# Swapping antibody residues against Rpo11

Target, RNA polymerase subunit Rpo11 from a Candidatus Aenigmatarchaeota archaeon: MELKKLEDTGKRLIAEFGEETIAFANMVKDKLWEDPSVKEAATIMEHPYLSKPKILVDVSRGSPQAALEKAAEKLSDEAKEFADKFKDALKK

Starting antibody Fv: VH: EVQLVESGGGLVQPGGSLRLSCAASGFTSGPGSMHWVRQAPGKGLEWVAYINLRGGYTSYADSVKGRFTISADTSKNTAYLQMNSLRAEDTAVYYCARVDYVYGLTPAYWGQGTLVTVSS VL: DIQMTQSPSSLSASVGDRVTITCRASQSIYFLLAWYQQKPGKAPKLLIYSASNLYSGVPSRFSGSRSGTDFTLTISSLQPEDFATYYCQQGYFGDTPGTFGQGTKVEIK

Structure prediction before any mutation:
Amino acid sequence: MELKKLEDTGKRLIAEFGEETIAFANMVKDKLWEDPSVKEAATIMEHPYLSKPKILVDVSRGSPQAALEKAAEKLSDEAKEFADKFKDALKK
Amino acid sequence: EVQLVESGGGLVQPGGSLRLSCAASGFTSGPGSMHWVRQAPGKGLEWVAYINLRGGYTSYADSVKGRFTISADTSKNTAYLQMNSLRAEDTAVYYCARVDYVYGLTPAYWGQGTLVTVSS
Amino acid sequence: DIQMTQSPSSLSASVGDRVTITCRASQSIYFLLAWYQQKPGKAPKLLIYSASNLYSGVPSRFSGSRSGTDFTLTISSLQPEDFATYYCQQGYFGDTPGTFGQGTKVEIK
């Protein structure tokens, strides 16, 4: 995964996903909204075919980078939980 | 279908108070913010306040700070604007608007507006 | 705070004309700009979000573009229903959310 910073003020980050889809960016955004330090989170795509997905994160405290790291960790934990449940369902 | 309906506008004397309501229907809970935008007669649009529906963060235009308070009751799908210490320059149509963050960071859904007249 | 300078303040045009309206931001807002249409006695309607994306149900004769801090709304062939006032709004949130341009009134010539 490759993130390109487009803007970073310490409290606001706008970053571009290099290889991920808008669907993945939206999953990250949804996890960011679970974080109490997040004031605003949005996904942005200027052109559906010619632009890469972007994410905006505003925080009231801490850093946008820390919020993104926590969101990614939550996504990873949910993926592990899904895999375990899927294995259990297939044994039945 | 998403609908926003404002109420609570009317005629009030300077120094008075009004409470505006914005009832939302036709959308599911999720990330979003509710905004109040006003338009004085014959003038342009002026953003007034917003509230983030999940975290409860609020922000206000300098012209209304300390006098207006935005709040929300998510169980009723309703946002409120408490307006105190009203002045003649607060006379406007007040629109309620919603940002759901699918269509950028600005409102995609607007109510019809409610008129507030502040006159002695 | 971010000021949005919209021009012209008004224009007269005929049905079928190409119309161009501009907004300039006082600082970088990246592509975080929306365009709205408003008719008398009605609420604004979203036309364009994130500088260039057409909102659902908006006719393809409307388009938006960006060059640095300059943003343009274009109506390629003006129709009778397009006579209205148009506003830009910056969507660059922070401690001072979304300011509007002063509006452009498009009138029948």
């Amino acid at each position: 995964m490759e993130l390109k910073k487009l803007e970073d003020t310490g409290k606001r980050l706008i970053a571009e996903f290099g290889e991920e889809t808008i669907a993945f960016a939206n999953m990250v955004k949804d996890k960011l909204w679970e974080d109490p330090s997040v004031k605003e989170a949005a996904t942005i795509m200027e052109h559906p075919y010619l632009s890469k997905p972007k994410i905006l994160v505003d925080v009231s405290r801490g850093s946008p980078q820390a919020a993104l790291e926590k969101a990614a960790e939550k996504l990873s934990d949910e993926a592990k939980e899904f895999a375990d449940k899927f294995k259990d369902a297939l044994k039945k | 279908e998403v609908q926003l309906v404002e109420s609570g506008g009317g005629l009030v004397q300077p120094g008075g108070s009004l409470r505006l309501s914005c009832a939302a229907s036709g959308f599911t809970s999720g990330p979003g913010s509710m905004h109040w935008v006003r338009q004085a007669p014959g003038k342009g649009l002026e953003w007034v306040a917003y509230i983030n529906l999940r975290g409860g963060y609020t922000s206000y235009a300098d012209s209304v700070k300390g006098r207006f308070t935005i709040s929300a009751d998510t169980s009723k799908n309703t946002a409120y604007l408490q307006m105190n210490s009203l002045r003649a320059e607060d006379t406007a149509v007040y629109y309620c608007a919603r940002v759901d963050y699918v269509y950028g960071l600005t409102p995609a859904y607007w109510g019809q507006g409610t008129l507030v007249t502040v006159s002695s | 705070d971010i000021q949005m300078t919209q021009s012209p303040s008004s224009l007269s045009a005929s049905v079928g004309d190409r119309v161009t309206i501009t907004c300039r931001a006082s600082q970088s807002i990246y592509f975080l700009l929306a365009w709205y249409q408003q008719k008398p006695g009605k609420a604004p309607k979203l036309l364009i979000y994130s500088a260039s994306n057409l909102y659902s149900g908006v006719p393809s004769r409307f388009s938006g573009s960006r060059s640095g801090t300059d943003f343009t709304l274009t109506i390629s062939s003006l129709q009778p229903e397009d006579f209205a006032t148009y506003y830009c709004q910056q969507g660059y949130f922070g401690d001072t959310p979304g300011t509007f341009g002063q509006g452009t009134k498009v009138e029948i010539k």

The target site spans a helical stretch (Asn26 to Glu34), a strand (Lys39 to Ile44) with its flanking loops, and neighbouring strands bearing Arg12, Ile14, Leu56 and Asp58. Numbering runs sequentially along each chain.

All structures and outcomes here are predictions, and real binding may differ. Each variant is compared with the template, the best design so far. The first template is the starting Fv, which the model cannot place reliably.

## 1. Heavy N52D; light L32D, F93K, D95K

This variant scores below the template. All four swaps alter charge, but neither design docks convincingly, so there are no contacts to explain the drop.

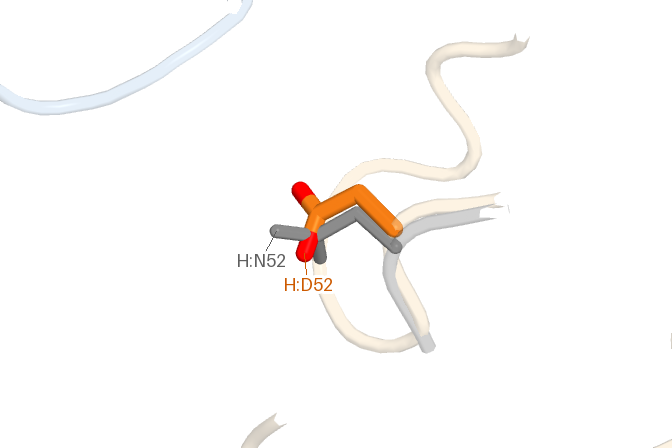
Heavy N52D, with the old binder overlaid on the new pose and no target residue near enough to draw; close-ups show old side chains gray, new ones orange and target residues blue. The close-ups each come from a single predicted structure, whose polar contacts are dashed; the discussion ignores those that don't recur across predictions.

## 2. Heavy N52Q

Predicted binding is much stronger, and this variant becomes the template. A defined pose appears, with Gln52 in CDR-H2 resting against target Trp33 and hydrogen-bonding to the target's Lys39 backbone. Glutamine keeps the amide and adds a methylene, which may make that backbone easier to reach.

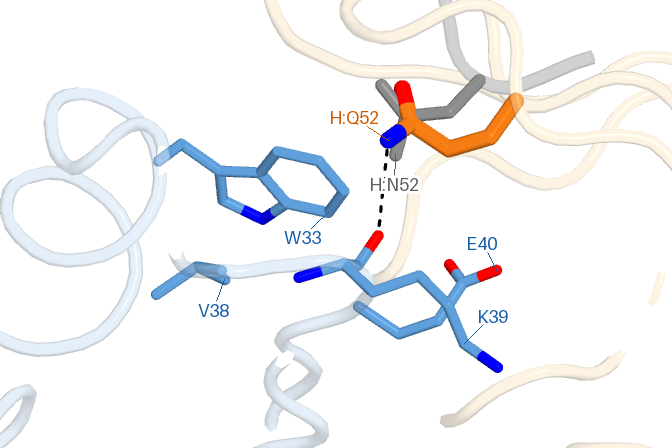
Heavy N52Q with target Trp33, Val38, Lys39 and Glu40.

## 3. Heavy V102A; light Y49K, S50A, Y92E

The variant scores far below the template and has no reliable pose. The first three positions only graze the target, whereas light Tyr92 in CDR-L3 hydrogen-bonds to target Glu7 and Arg12. A glutamate there might repel Glu7, though no swap is isolated.

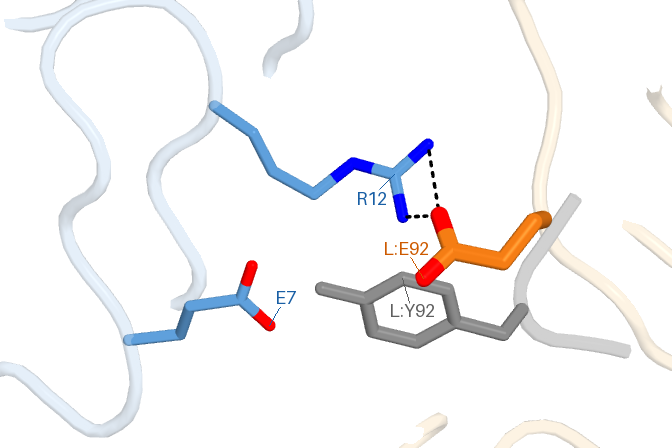
Light Y92E with target Glu7 and Arg12.

## 4. Heavy Q52N, R54G, Y101R; light G94S

Predicted binding is weaker. The pose shifts, and heavy Arg101 in CDR-H3 trades tyrosine's broad contact with target Trp33 and Glu40 to Ala42 for a salt bridge to Asp30, uncomfortably near Lys29. Heavy Gly54 gives up arginine's hydrogen bonds to the target backbone. Heavy Asn52 bonds to target Val38 instead of Lys39, so docking does not strictly require glutamine.

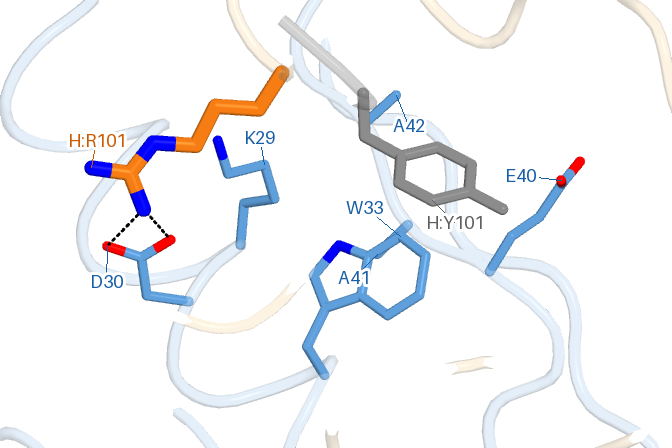
Heavy Y101R with target Lys29, Asp30, Trp33 and Glu40 to Ala42.

## 5. Heavy Y103T, G104E; light N53S, Y92A

The result falls below the template. In a shifted pose, heavy Glu104 gains a salt bridge to target Lys29 and hydrogen bonds to Thr43. However, light Ser53 loses asparagine's bonds to the target backbone at Met45 to His47, and light Ala92 lets go of target Glu7 and Arg12. These losses may outweigh the gain.

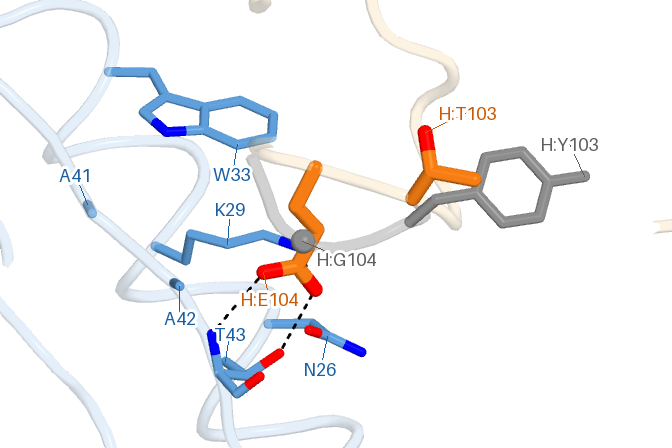
Heavy G104E and Y103T with target Lys29, Trp33 and Thr43, the old binder overlaid on the new pose.

## 6. Heavy Y103D

On its own, this swap weakens predicted binding. Both side chains only brush target Thr43, so the cost seems indirect: heavy Gln52 and Arg54 lose bonds to the target's Lys39 and Val38 backbone, and heavy Tyr101 leaves target Trp33 for Lys29 and Asp30.

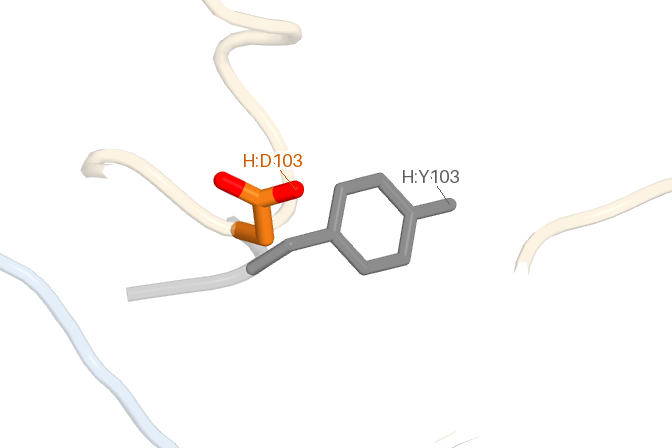
Heavy Y103D, with no target residue near enough to draw.

## 7. Light G94S

The variant scores far lower, and the model can no longer place it. Gly94 in CDR-L3 makes only glancing contact with target Arg12 and Lys39, which does not explain so large a drop. Glycine's flexibility may matter in this particular template.

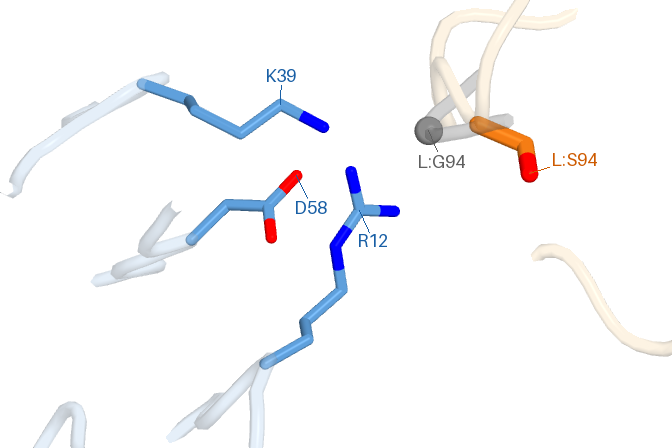
Light G94S with target Arg12, Lys39 and Asp58.

## 8. Heavy Y50R, R54S; light L32K, Y92H

Predicted binding is much weaker, with no dependable pose. The swaps replace heavy Tyr50, which bonds to target Glu40, heavy Arg54, which bonds to the target backbone at Trp33, Asp35 and Val38, and light Tyr92. They also put a charge at light 32, near the target's hydrophobic Ile14, Ile44 and Leu56. Any of these could contribute.

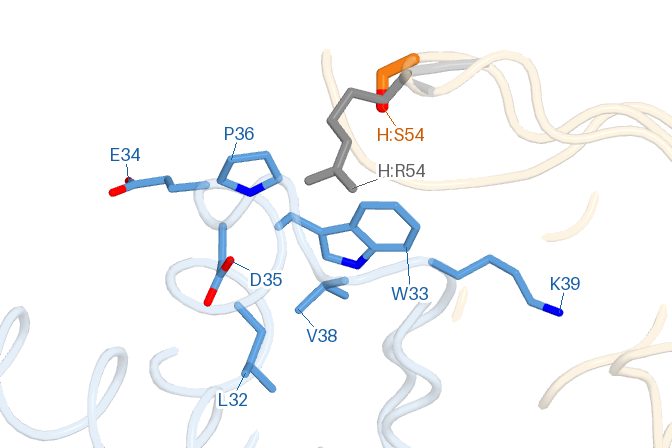
Heavy R54S with target Trp33, Asp35 and Val38, the variant overlaid on the template's pose.

## 9. Heavy Q52R, V102N, L105P; light G91H

This set scores below the template. Heavy Arg52 bonds to the target's Trp33 backbone while heavy Arg54 loses its hold on Trp33 and Val38, suggesting that the two arginines compete. Heavy Pro105 meets target Glu40 and Ala42 rather than Leu56. Heavy Asn102 and light His91 make no lasting contact.

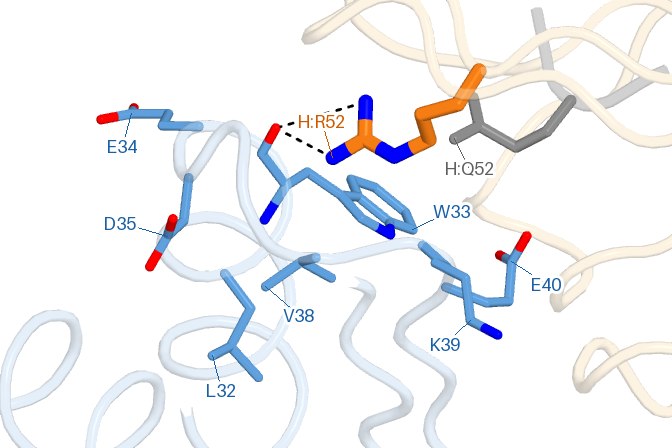
Heavy Q52R with target Trp33, Val38, Lys39 and Glu40.

## 10. Heavy R54Q, Y101V, V102N; light Y30I

Again, predicted binding is weaker. The pose moves, and the smaller heavy Val101 touches target Lys29 and Trp33 but not the strand that tyrosine covered. Heavy Gln54 reaches only target Glu34, and light Ile30 loses tyrosine's hold on target Leu6 and Glu7. A new bond from heavy Asn102 to target Lys29 apparently cannot compensate.

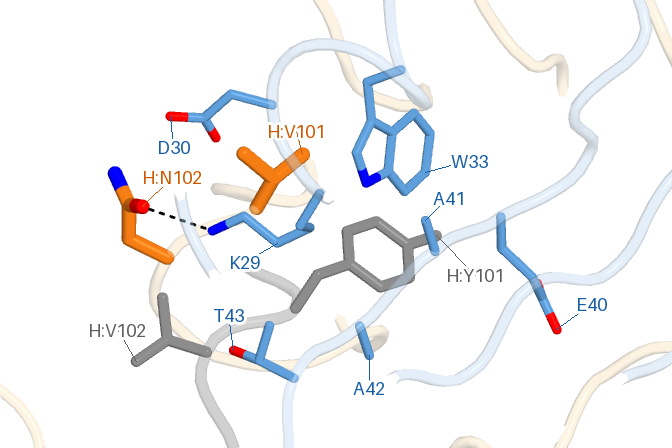
Heavy Y101V and V102N with target Lys29, Trp33 and Glu40 to Thr43.

## 11. Light S52K

This swap scores far below the template and leaves the docking uncertain. Ser52 in CDR-L2 hydrogen-bonds to the backbone of target Glu46. Lysine might seem to suit a neighbouring glutamate, and the contacts do not explain why it fares so poorly.

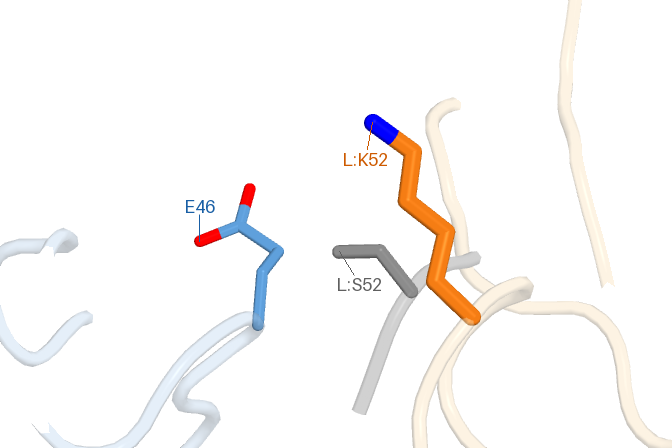
Light S52K with target Glu46.

## 12. Heavy P31I, Y57D; light S52R, N53S

Predicted binding is far weaker, and no pose settles. In the template, heavy Pro31 and Tyr57 lie against target Trp33 and Lys39, while light Ser52 and Asn53 bond to the backbone of the target loop around Glu46. A positive charge at light 52 again accompanies a large drop, though the other swaps may share the blame.

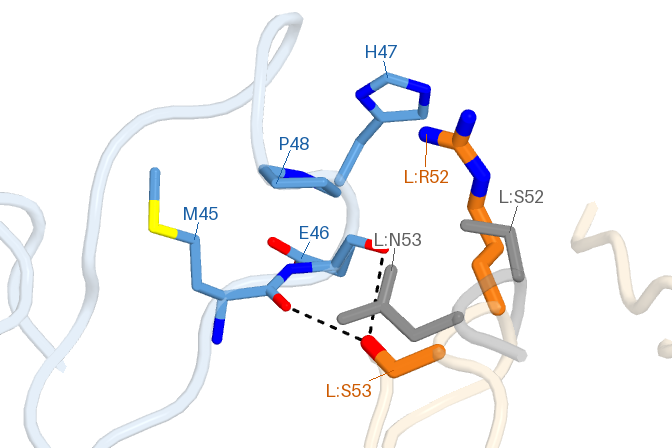
Light N53S and S52R with target Met45 to Pro48.

## 13. Light F93P

The variant scores lower. Where phenylalanine only skims target Arg12, Pro93 bonds to it through the backbone and contacts target Leu56. Yet heavy Tyr101 and Gly104 lose their backbone pairing with target Thr43, so the stiffer CDR-L3 may disturb how the heavy chain sits.

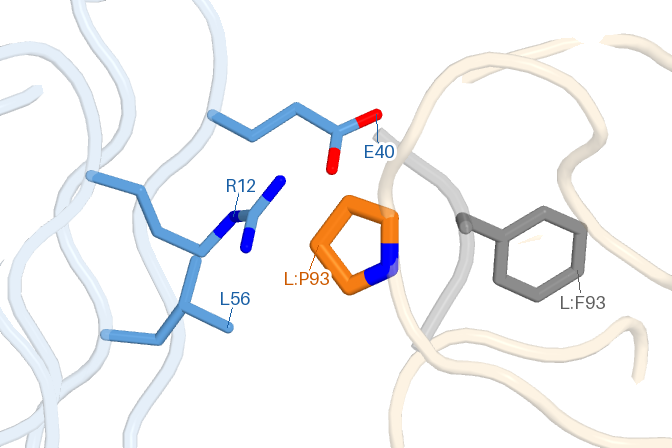
Light F93P with target Arg12, Glu40 and Leu56.

## 14. Light S52Y

Predicted binding is about unchanged, and the template stays. Tyr52 leans on target Glu46 in place of serine's hydrogen bond, so that bond seems dispensable and the trouble with lysine may be charge rather than size. The heavy chain's pairing with target Thr43 also disappears, so its loss alone is not always costly.

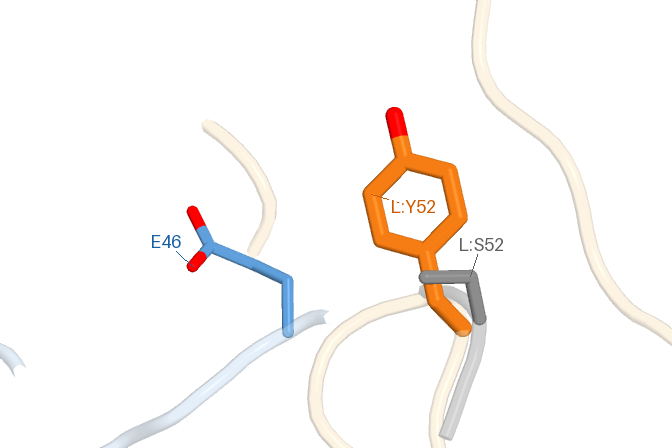
Light S52Y with target Glu46.

## 15. Heavy G30T, Y103D; light F31I, G94S

This variant scores far above the template and replaces it. Heavy Thr30 in CDR-H1 hydrogen-bonds to target Asp30, which glycine never engaged, and heavy Asp103 pairs backbone to backbone with target Thr43. Light Ile31 keeps phenylalanine's contact with target Ile44 and Glu46 but drops Lys54, while light Ser94 bonds to target Asp58. Y103D and G94S each scored lower alone, so the gain depends on context and cannot be assigned to one swap.

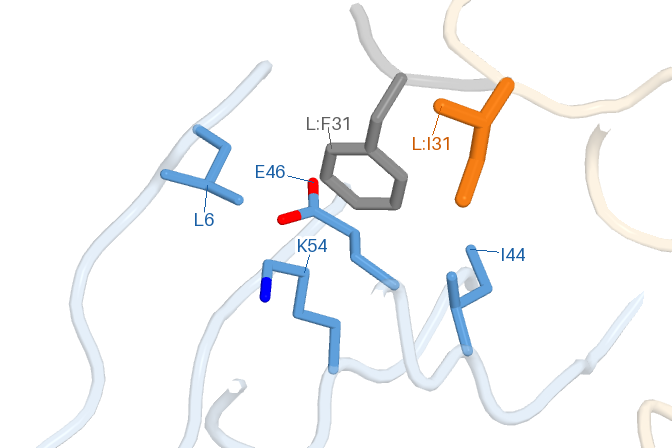
Light F31I with target Leu6, Ile44, Glu46 and Lys54.

## What this target wants

The best design is variant 15: VH: EVQLVESGGGLVQPGGSLRLSCAASGFTSTPGSMHWVRQAPGKGLEWVAYIQLRGGYTSYADSVKGRFTISADTSKNTAYLQMNSLRAEDTAVYYCARVDYVDGLTPAYWGQGTLVTVSS VL: DIQMTQSPSSLSASVGDRVTITCRASQSIYILLAWYQQKPGKAPKLLIYSASNLYSGVPSRFSGSRSGTDFTLTISSLQPEDFATYYCQQGYFSDTPGTFGQGTKVEIK

It carries heavy G30T, N52Q and Y103D with light F31I and G94S. It scores far above the start, with a confidently predicted interface.

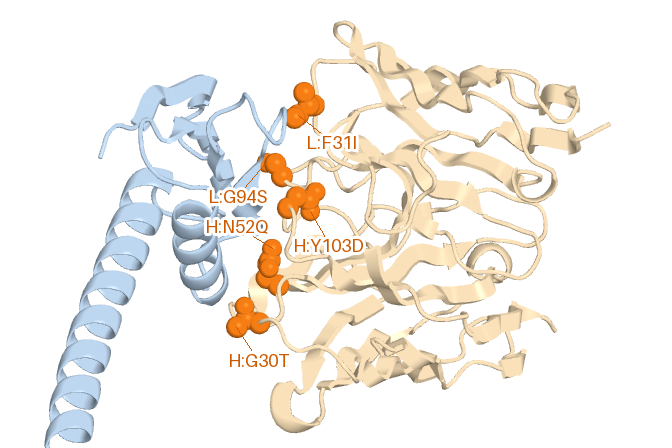
The whole final complex, with the target pale blue, the binder pale orange and side chains changed from the start as orange spheres.

On the heavy chain, the predictions favor side chains that both cover surface and hydrogen-bond. Gln52, the only swap to gain alone, joins Tyr50 at target Lys39 and Glu40. Arg54 forms salt bridges with target Asp30 and Glu34, and Thr30 adds a small polar partner for Asp30. Aromatic Tyr101 covers target Asn26, Lys29 and Trp33, while position 103 offers its backbone to target Thr43.

On the light chain, they favor hydrophobic Tyr30, Ile31 and Leu32 around target Ile44, and the Asn53 amide at the target's Met45 backbone. Tyr92 and Phe93 rest against target Arg12 and Glu40, the Ser94 hydroxyl meets target Asp58, and acidic Asp95 pairs with target Lys39.

The predictions argue against a positive charge at light 52, proline at light 93, and heavy Y103D or light G94S without their companion swaps. Every variant replacing heavy Arg54, heavy Tyr101, light Asn53 or light Tyr92 also scores lower, although none of those replacements is tested alone.